# Mutations in a minibinder against peptidyl-tRNA hydrolase

The target is peptidyl-tRNA hydrolase from Delphacidae.

Target sequence: MASPIIQYVLLRKDLQKKYKYSMGTVIAQVCQACLAANERFKTKPETVQYLKNYQSMPRVILQVDDEKALQQAEELLKSNNLDYHVWVEHPEVQTSIALRPYSESNVEEYMICFKLYK

Starting binder: SREELLKIVEEYEEMLEAMRPEIREMKRKLQEMEMELAEMERNGDDPDREEEIKEEVERVDFRDDIAIEAYKELRREWIRYRKELEALQ

A model of the two together, with the target as the first chain:
Amino acid sequence: MASPIIQYVLLRKDLQKKYKYSMGTVIAQVCQACLAANERFKTKPETVQYLKNYQSMPRVILQVDDEKALQQAEELLKSNNLDYHVWVEHPEVQTSIALRPYSESNVEEYMICFKLYK
Amino acid sequence: SREELLKIVEEYEEMLEAMRPEIREMKRKLQEMEMELAEMERNGDDPDREEEIKEEVERVDFRDDIAIEAYKELRREWIRYRKELEALQ
């Protein structure tokens, strides 16, 4: 059976405490990162397929503790040639990273070391 | 030697592959227990059982933390040896 196409998002856990973001603002970071990644990688076959199946677009939100952890996660993604977008909330706050949609089996080995966002 | 490095890389790959299902299962169990807790908190029927589940969540979460750290260490070594193997080409 084919592995499902999933969009993974890494979200900083400290945004509310450090920047006093509301719950809505934190949620917006995920939405914005995903939209940017989907636009940036819109010609990739997995992105096209993921968006065509708009009634079932699985997404997993993973946590990182702070800015340093987010930057370390980006280095993991970059060094393994994965496609992603870092969302920067104006003016300079890196809040989240969305991968483009991937087959789960192709990226699980990198994503499994992150805890689910709670 | 190239042959020795290849064997080491393969051994790390096997260890990482064996660990992934275990970590996946712990994450699945945590999600299942958190859904159960949400249901019990809505109902309020059984506080002793609710506390038992909260304690189990803490135990599994701790095991997940330990497993993730071990996985990261092994992956770091795997990458290092792979780079050495690639340099021999």
């Amino acid at each position: 059976m084919a592995s499902p196409i999933i969009q993974y998002v890494l979200l900083r856990k400290d945004l509310q405490k450090k920047y006093k973001y509301s719950m809505g603002t934190v949620i917006a970071q995920v939405c914005q990162a995903c939209l940017a990644a989907n636009e940036r990688f819109k010609t990739k076959p997995e992105t096209v397929q993921y968006l065509k199946n708009y009634q079932s677009m699985p997404r997993v939100i993973l946590q990182v503790d702070d800015e340093k952890a987010l930057q370390q996660a980006e280095e993991l993604l970059k060094s393994n040639n994965l496609d992603y977008h870092v969302w920067v909330e104006h003016p300079e706050v890196q809040t989240s990273i969305a991968l483009r949609p991937y087959s789960e089996s192709n990226v699980e080995e990198y994503m499994i070391c992150f805890k689910l966002y709670k | 030697s190239r042959e020795e490095l290849l064997k080491i890389v393969e051994e790390y790959e096997e260890m990482l592959e064996a660990m992934r299902p275990e970590i996946r299962e712990m994450k699945r169990k945590l999600q299942e227990m958190e859904m159960e807790l949400a249901e019990m908190e809505r109902n309020g029927d059984d506080p002793d059982r609710e506390e038992e589940i909260k304690e189990e969540v803490e135990r599994v979460d701790f095991r997940d933390d330990i497993a993730i750290e071990a996985y990261k260490e092994l992956r770091r070594e795997w990458i290092r040896y792979r780079k050495e193997l690639e340099a021999l080409q």

All structures and binding outcomes here come from computed models of the complex, not from measurements.

## Arg24 to Asn and Arg75 to Ala

The mutant carrying Arg24 to Asn and Arg75 to Ala is predicted to be a worse binder. In the starting design, Arg24 on the binder's first helix forms a salt bridge with target Glu108, and Arg75 on its second helix hydrogen-bonds to the backbone of target Glu109. The mutant cannot be placed reliably on the target, but its shorter, neutral side chains probably give up these contacts. The starting binder remains the working design.

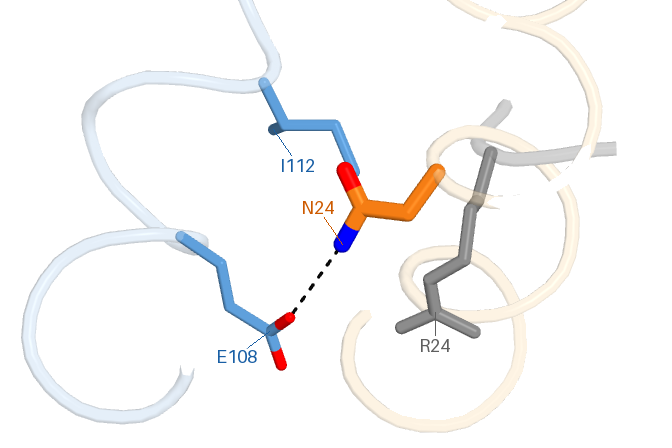
Arg24 to Asn beside target Glu108 and Ile112, with the old side chain gray, the new one orange and target residues blue. In every panel, a dashed line is a polar contact in that particular model; only those that persist from model to model count as bonds in the text.

## Asp61 to Asn and Tyr71 to Ser

As a result of Asp61 to Asn and Tyr71 to Ser, predicted affinity falls. In the working design, Asp61 pairs with target Lys115 and Tyr71 rests against target Ile112. The mutations strip a charge and a large ring from the second helix. Either loss could matter, and the model settles on no clear binding arrangement.

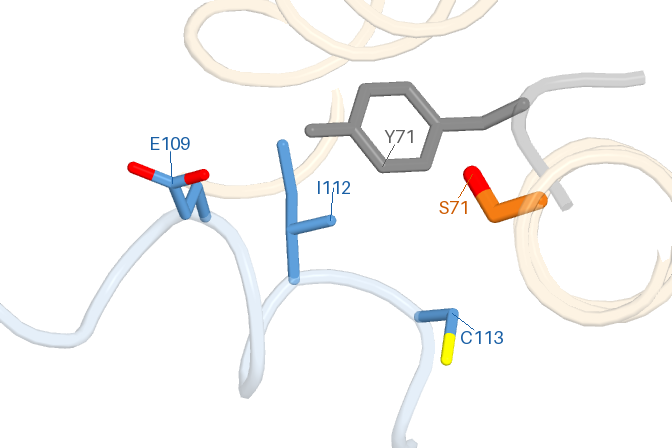
Tyr71 to Ser, with target Glu109, Ile112 and Cys113.

## Asp65 to Thr and Arg75 to His

Put simply, Asp65 to Thr and Arg75 to His make the modelled binder stick more tightly. Thr65 replaces a salt bridge to target Lys115 with a hydrogen bond. His75 hydrogen-bonds to target Glu109, whose backbone the arginine bonds to, and also packs against target Glu109 and Tyr110. The ring's added packing may explain the gain, although neither mutation is tested alone. This mutant becomes the working design.

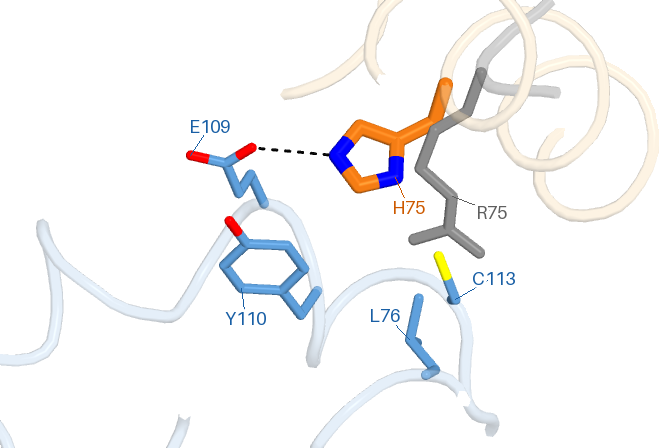
Arg75 to His, with target Leu76, Glu109, Tyr110 and Cys113.

## Arg24 to Asn and Tyr71 to His

Arg24 to Asn with Tyr71 to His seems to diminish predicted affinity sharply. In the working design, Tyr71 now covers target Ile112 and Cys113 and hydrogen-bonds to the backbone of target Glu109. Histidine is smaller and more polar, and Asn24 lacks the charge to pair with target Glu108. Both explanations are tentative because the mutant's placement is uncertain.

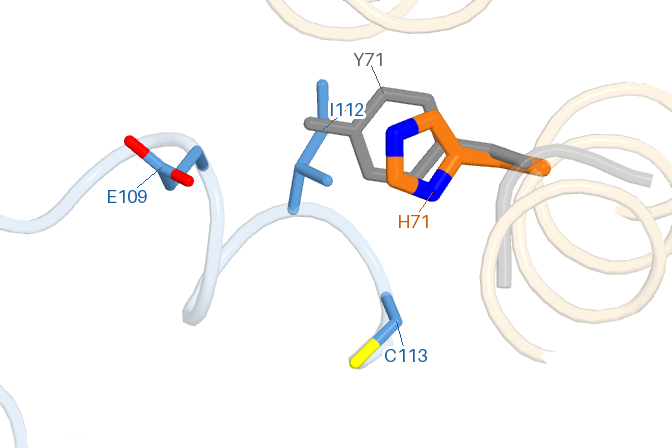
Tyr71 to His, with target Glu109, Ile112 and Cys113.

## Asp61 to Trp and Tyr71 to Arg

The prediction classes Asp61 to Trp with Tyr71 to Arg as strongly affinity-reducing. Asp61 in the working design forms salt bridges with target Lys115 and Lys118, which tryptophan cannot reproduce. Arg71 would bring a charge to the nonpolar surface of target Ile112 and Cys113, a plausible penalty, though no dependable complex emerges.

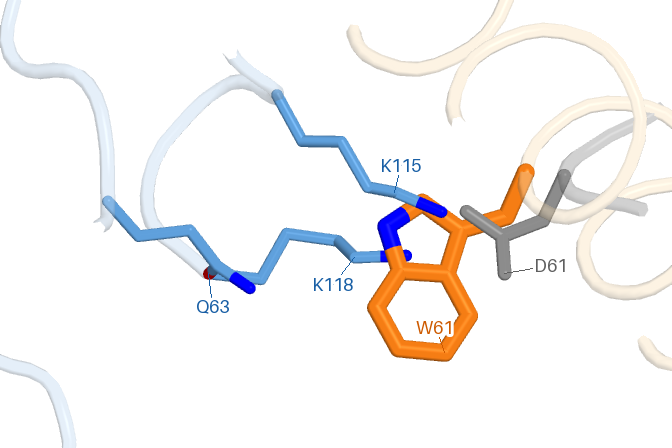
Asp61 to Trp, overlaid on the working design's pose, with target Gln63, Lys115 and Lys118.

## Tyr71 to Glu and Lys83 to Glu

Tyr71 to Glu with Lys83 to Glu is expected to give a much worse binder. The mutant's contacts are unresolved, but a carboxylate probably suits target Ile112 and Cys113 poorly and may repel target Glu109. Near the end of the second helix, Glu83 also replaces a lysine that hydrogen-bonds to the backbone of target Ser79.

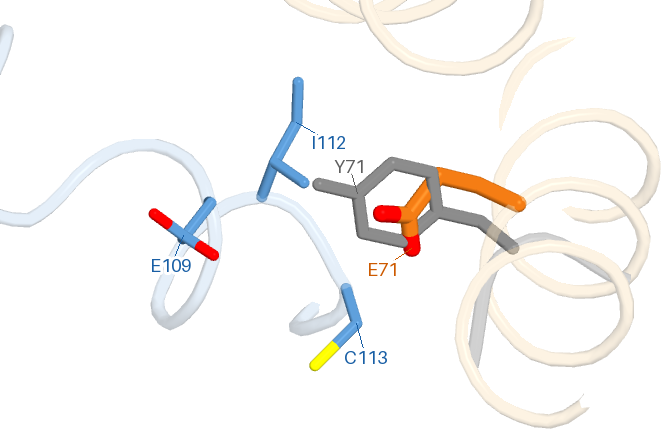
Tyr71 to Glu, with target Glu109, Ile112 and Cys113.

## Asp61 to Gly and Asp64 to Val

With Asp61 to Gly and Asp64 to Val, much of the computed affinity is lost. Asp64 only grazes target Lys115, so the salt bridges from Asp61 to target Lys115 and Lys118 look like the greater loss. Glycine and valine are also poor helix formers. There is no trustworthy model of the complex to separate these effects.

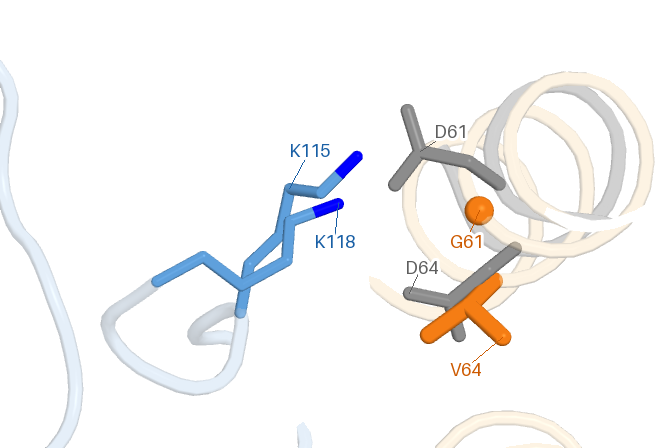
Asp61 to Gly and Asp64 to Val, overlaid on the working design's pose, with target Lys115 and Lys118.

## Arg20 to Tyr and Lys83 to Pro

In short, Arg20 to Tyr and Lys83 to Pro make the modelled binder hold far less tightly. Arg20, on the first helix, lies against target Glu109 and Ile112, and Lys83 bonds to the backbone of target Ser79. Proline cannot donate that hydrogen bond and may distort the helix. With the mutant's position undetermined, tyrosine's share of the loss is unknown.

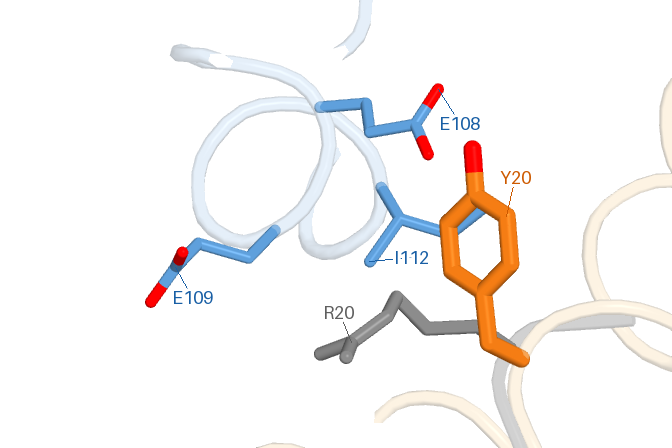
Arg20 to Tyr, with target Glu108, Glu109 and Ile112.

## Arg20 to Met and Tyr71 to Gly

Arg20 to Met with Tyr71 to Gly appears to weaken predicted binding greatly. Both original residues touch target Ile112. Methionine could preserve such packing, whereas glycine has no side chain and loosens a helix. Gly71 is thus the likelier cause, although the mutant adopts no convincing bound position.

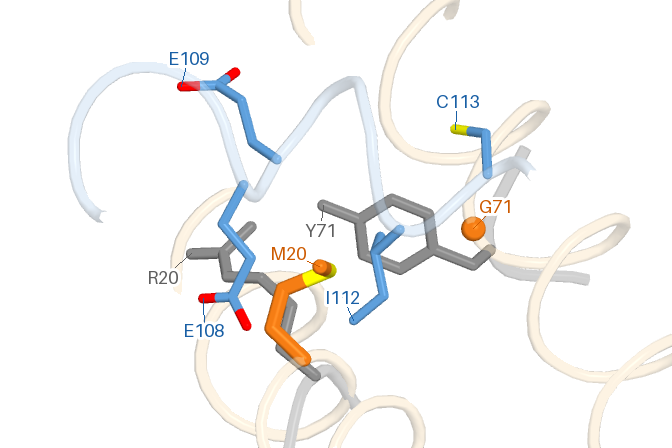
Tyr71 to Gly and Arg20 to Met, overlaid on the working design's pose, with target Glu108, Glu109, Ile112 and Cys113.

## Lys27 to Arg and Ile68 to Val

Lys27 to Arg with Ile68 to Val is computed to be affinity-reducing. Lys27, on the first helix, lies across target Ile112 and hydrogen-bonds to the backbone of target Ile112 and Phe114, where a helix gives way to a loop. Ile68, on the second helix, contacts target Cys113. Both mutations are conservative, suggesting that exact length or shape matters at one site or both, but the new contacts cannot be assigned.

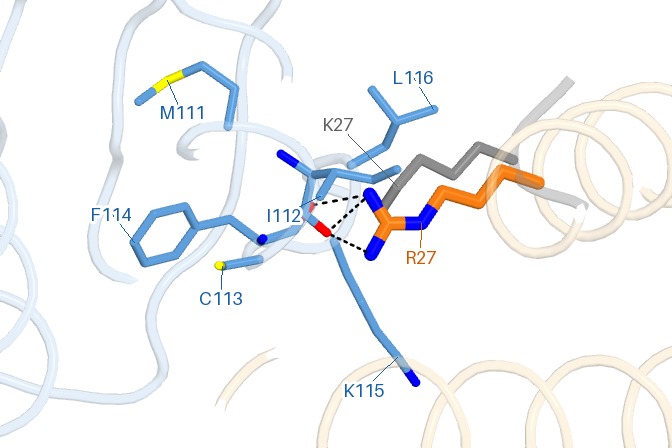
Lys27 to Arg, with the target stretch from Met111 to Leu116.

## Glu34 to Val and Ile68 to Val

Glu34 to Val with Ile68 to Val probably makes a far poorer binder, according to the prediction. Glu34, on the first helix, packs against target Lys118 and forms a salt bridge that valine cannot make. No reliable complex is found, but the drop exceeds that of the previous Val68 mutant, which suggests that the glutamate matters.

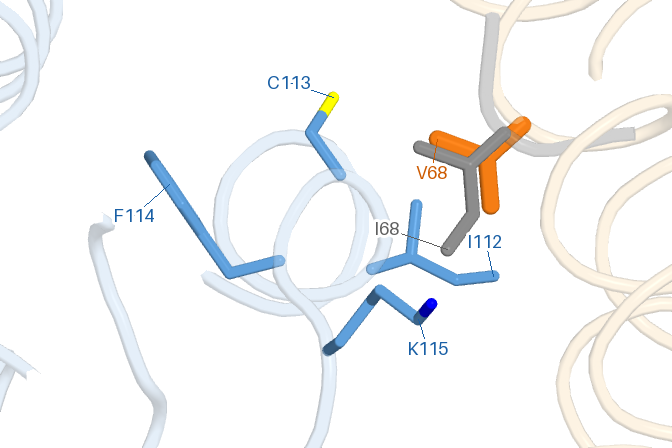
Ile68 to Val, with target Ile112, Cys113, Phe114 and Lys115.

## Lys27 to Ser and Asp61 to Tyr

Following Lys27 to Ser and Asp61 to Tyr, predicted affinity declines. Ser27 makes no lasting contact, so the backbone hydrogen bonds to target Ile112 and Phe114 disappear. Tyr61 exchanges salt bridges with target Lys115 and Lys118 for packing against the former, which binder Ile68 now also touches. The added packing apparently does not repay the lost polar contacts.

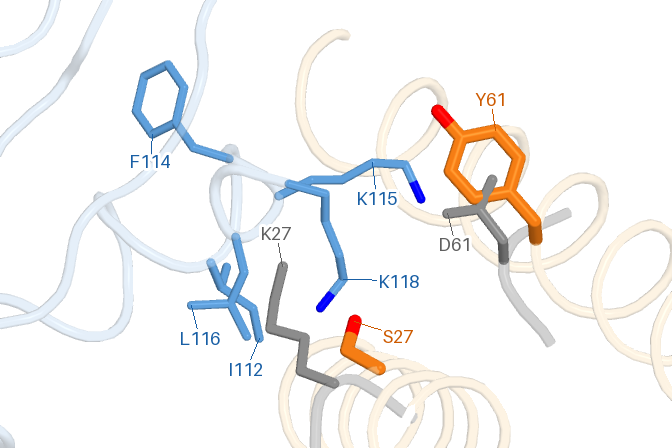
Lys27 to Ser and Asp61 to Tyr, with target Ile112, Phe114, Lys115, Leu116 and Lys118.

## Gln31 to Trp and Thr65 to Tyr

In plain terms, Gln31 to Trp and Thr65 to Tyr loosen the binder's predicted grip. Gln31, on the first helix, rests on target Leu116, and Thr65 hydrogen-bonds to target Lys115. Large aromatic rings may crowd this target loop, though the model is too uncertain to show it.

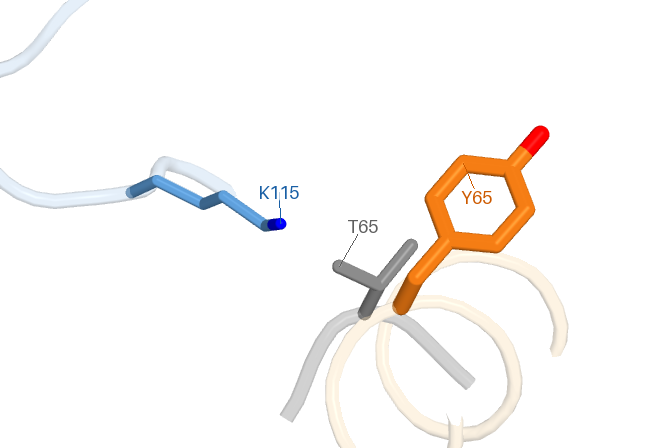
Thr65 to Tyr, with target Lys115.

## Tyr71 to Met and Trp78 to Arg

Tyr71 to Met with Trp78 to Arg seems to enhance computed affinity greatly. Met71 keeps the packing against target Ile112 and Cys113 without tyrosine's hydrogen bond. Given the losses in mutants carrying Ser, His, Arg, Glu or Gly here, a sizeable hydrophobic side chain appears to be what counts. Further along the second helix, Arg78 trades tryptophan's packing against target Glu109 for a hydrogen bond to target Asn80.

Elsewhere, Arg20 gains a salt bridge with target Glu108, while Ile68 and Lys72 gain packing against target Lys115 and Phe114, respectively. Asp61 loses its salt bridge to target Lys118, and His75 its hydrogen bond to target Glu109. Neither mutation can be credited alone, and both enter the working design.

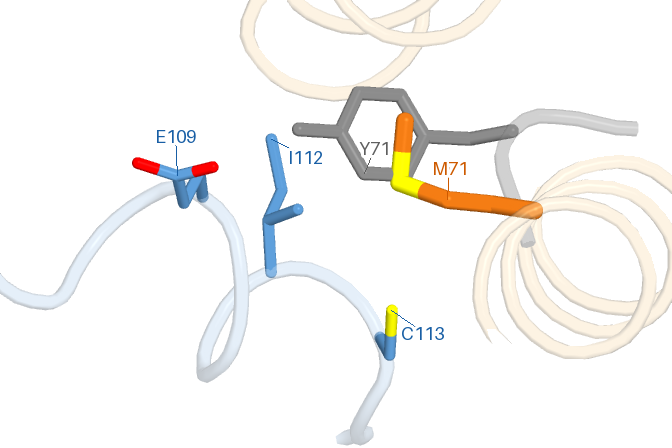
Tyr71 to Met, with target Glu109, Ile112 and Cys113.

## Glu34 to Ile and Asp61 to Met

The mutant with Glu34 to Ile and Asp61 to Met is classed as strongly affinity-reducing in the model. In the working design, Glu34 pairs with target Lys118, while Asp61 makes a salt bridge and a backbone hydrogen bond with target Lys115. The mutant has no well-defined bound position, possibly because these lysines lose their acidic partners.

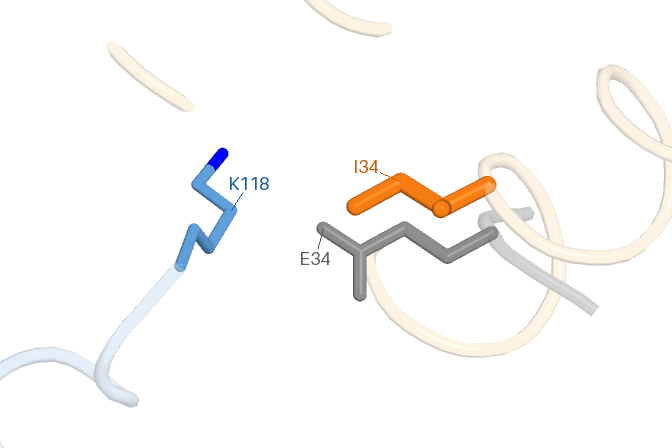
Glu34 to Ile, with target Lys118.

## Leu16 to Ile and Arg20 to Met

Leu16 to Ile with Arg20 to Met is predicted to give a better binder. On the first helix, Leu16 has no persistent contact, and Ile16 only brushes target Glu109. Met20 gives up the salt bridge to target Glu108 but packs across target Glu108, Glu109 and Ile112.

Meanwhile, His75 gains packing against target Glu109, and Arg78 leaves target Asn80 for a salt bridge with that glutamate. Lys72 loses its packing against target Phe114, and Lys83 a salt bridge with target Glu75. Broader packing by Met20 may contribute, which would fit Gly71 causing the earlier Met20 mutant's loss, but its effect is not isolated. Both mutations are kept.

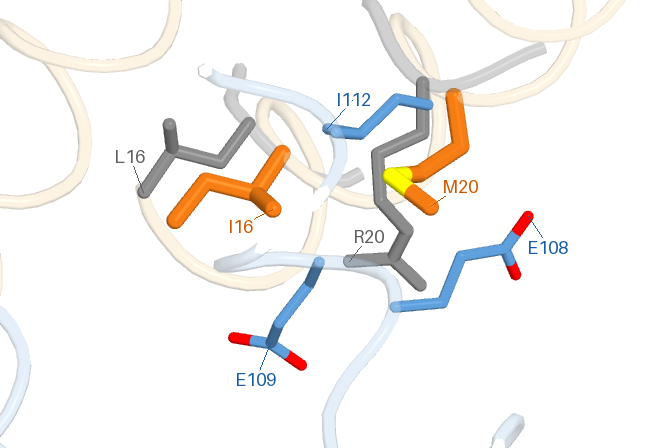
Arg20 to Met and Leu16 to Ile, with target Glu108, Glu109 and Ile112.

## Final design

The best design carries Leu16 to Ile, Arg20 to Met, Asp65 to Thr, Tyr71 to Met, Arg75 to His and Trp78 to Arg. It is predicted to bind far better than the starting binder, through a confidently modelled interface.

Final sequence: SREELLKIVEEYEEMIEAMMPEIREMKRKLQEMEMELAEMERNGDDPDREEEIKEEVERVDFRDTIAIEAMKELHRERIRYRKELEALQ

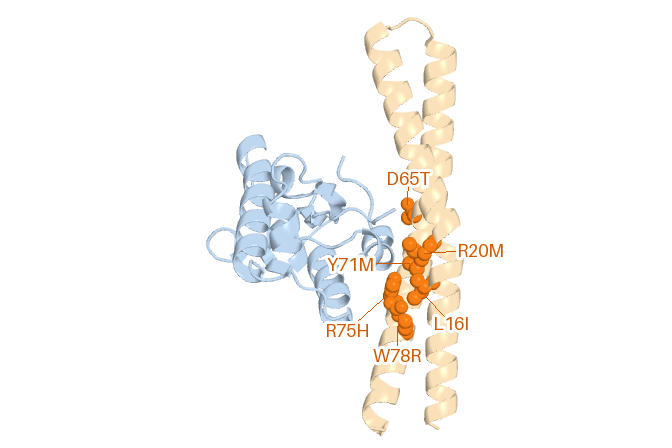
The final complex, with the target pale blue, the binder pale orange and the mutated side chains as orange spheres.

## What the predictions favor

The predictions favor nonpolar cover for target Ile112 and Cys113, supplied by binder Met20, Ile23, Ile68 and Met71, with further packing from Lys27 and Lys72. Position 71 appears to need a substantial hydrophobic side chain.

Around this center, they favor complementary charges: binder Arg24 and Arg78 opposite target Glu108 and Glu109, and binder Asp61 and Glu34 opposite target Lys115 and Lys118. The best design also has Lys27 bonding to the target backbone, a small polar Thr65 at target Lys115, Gln31 against target Leu116, and His75 against target Leu76, Glu109 and Tyr110.

The predictions disfavor small or strongly polar residues at binder position 71, removal of the acids at 34 and 61, and replacement of Arg24 or Lys27. Mutants that shorten Ile68, put aromatics at 31 and 65, or put Pro or Glu at 83 also fare worse. Because every mutation comes paired with another, these preferences are inferences, best supported at the repeatedly varied positions 61 and 71.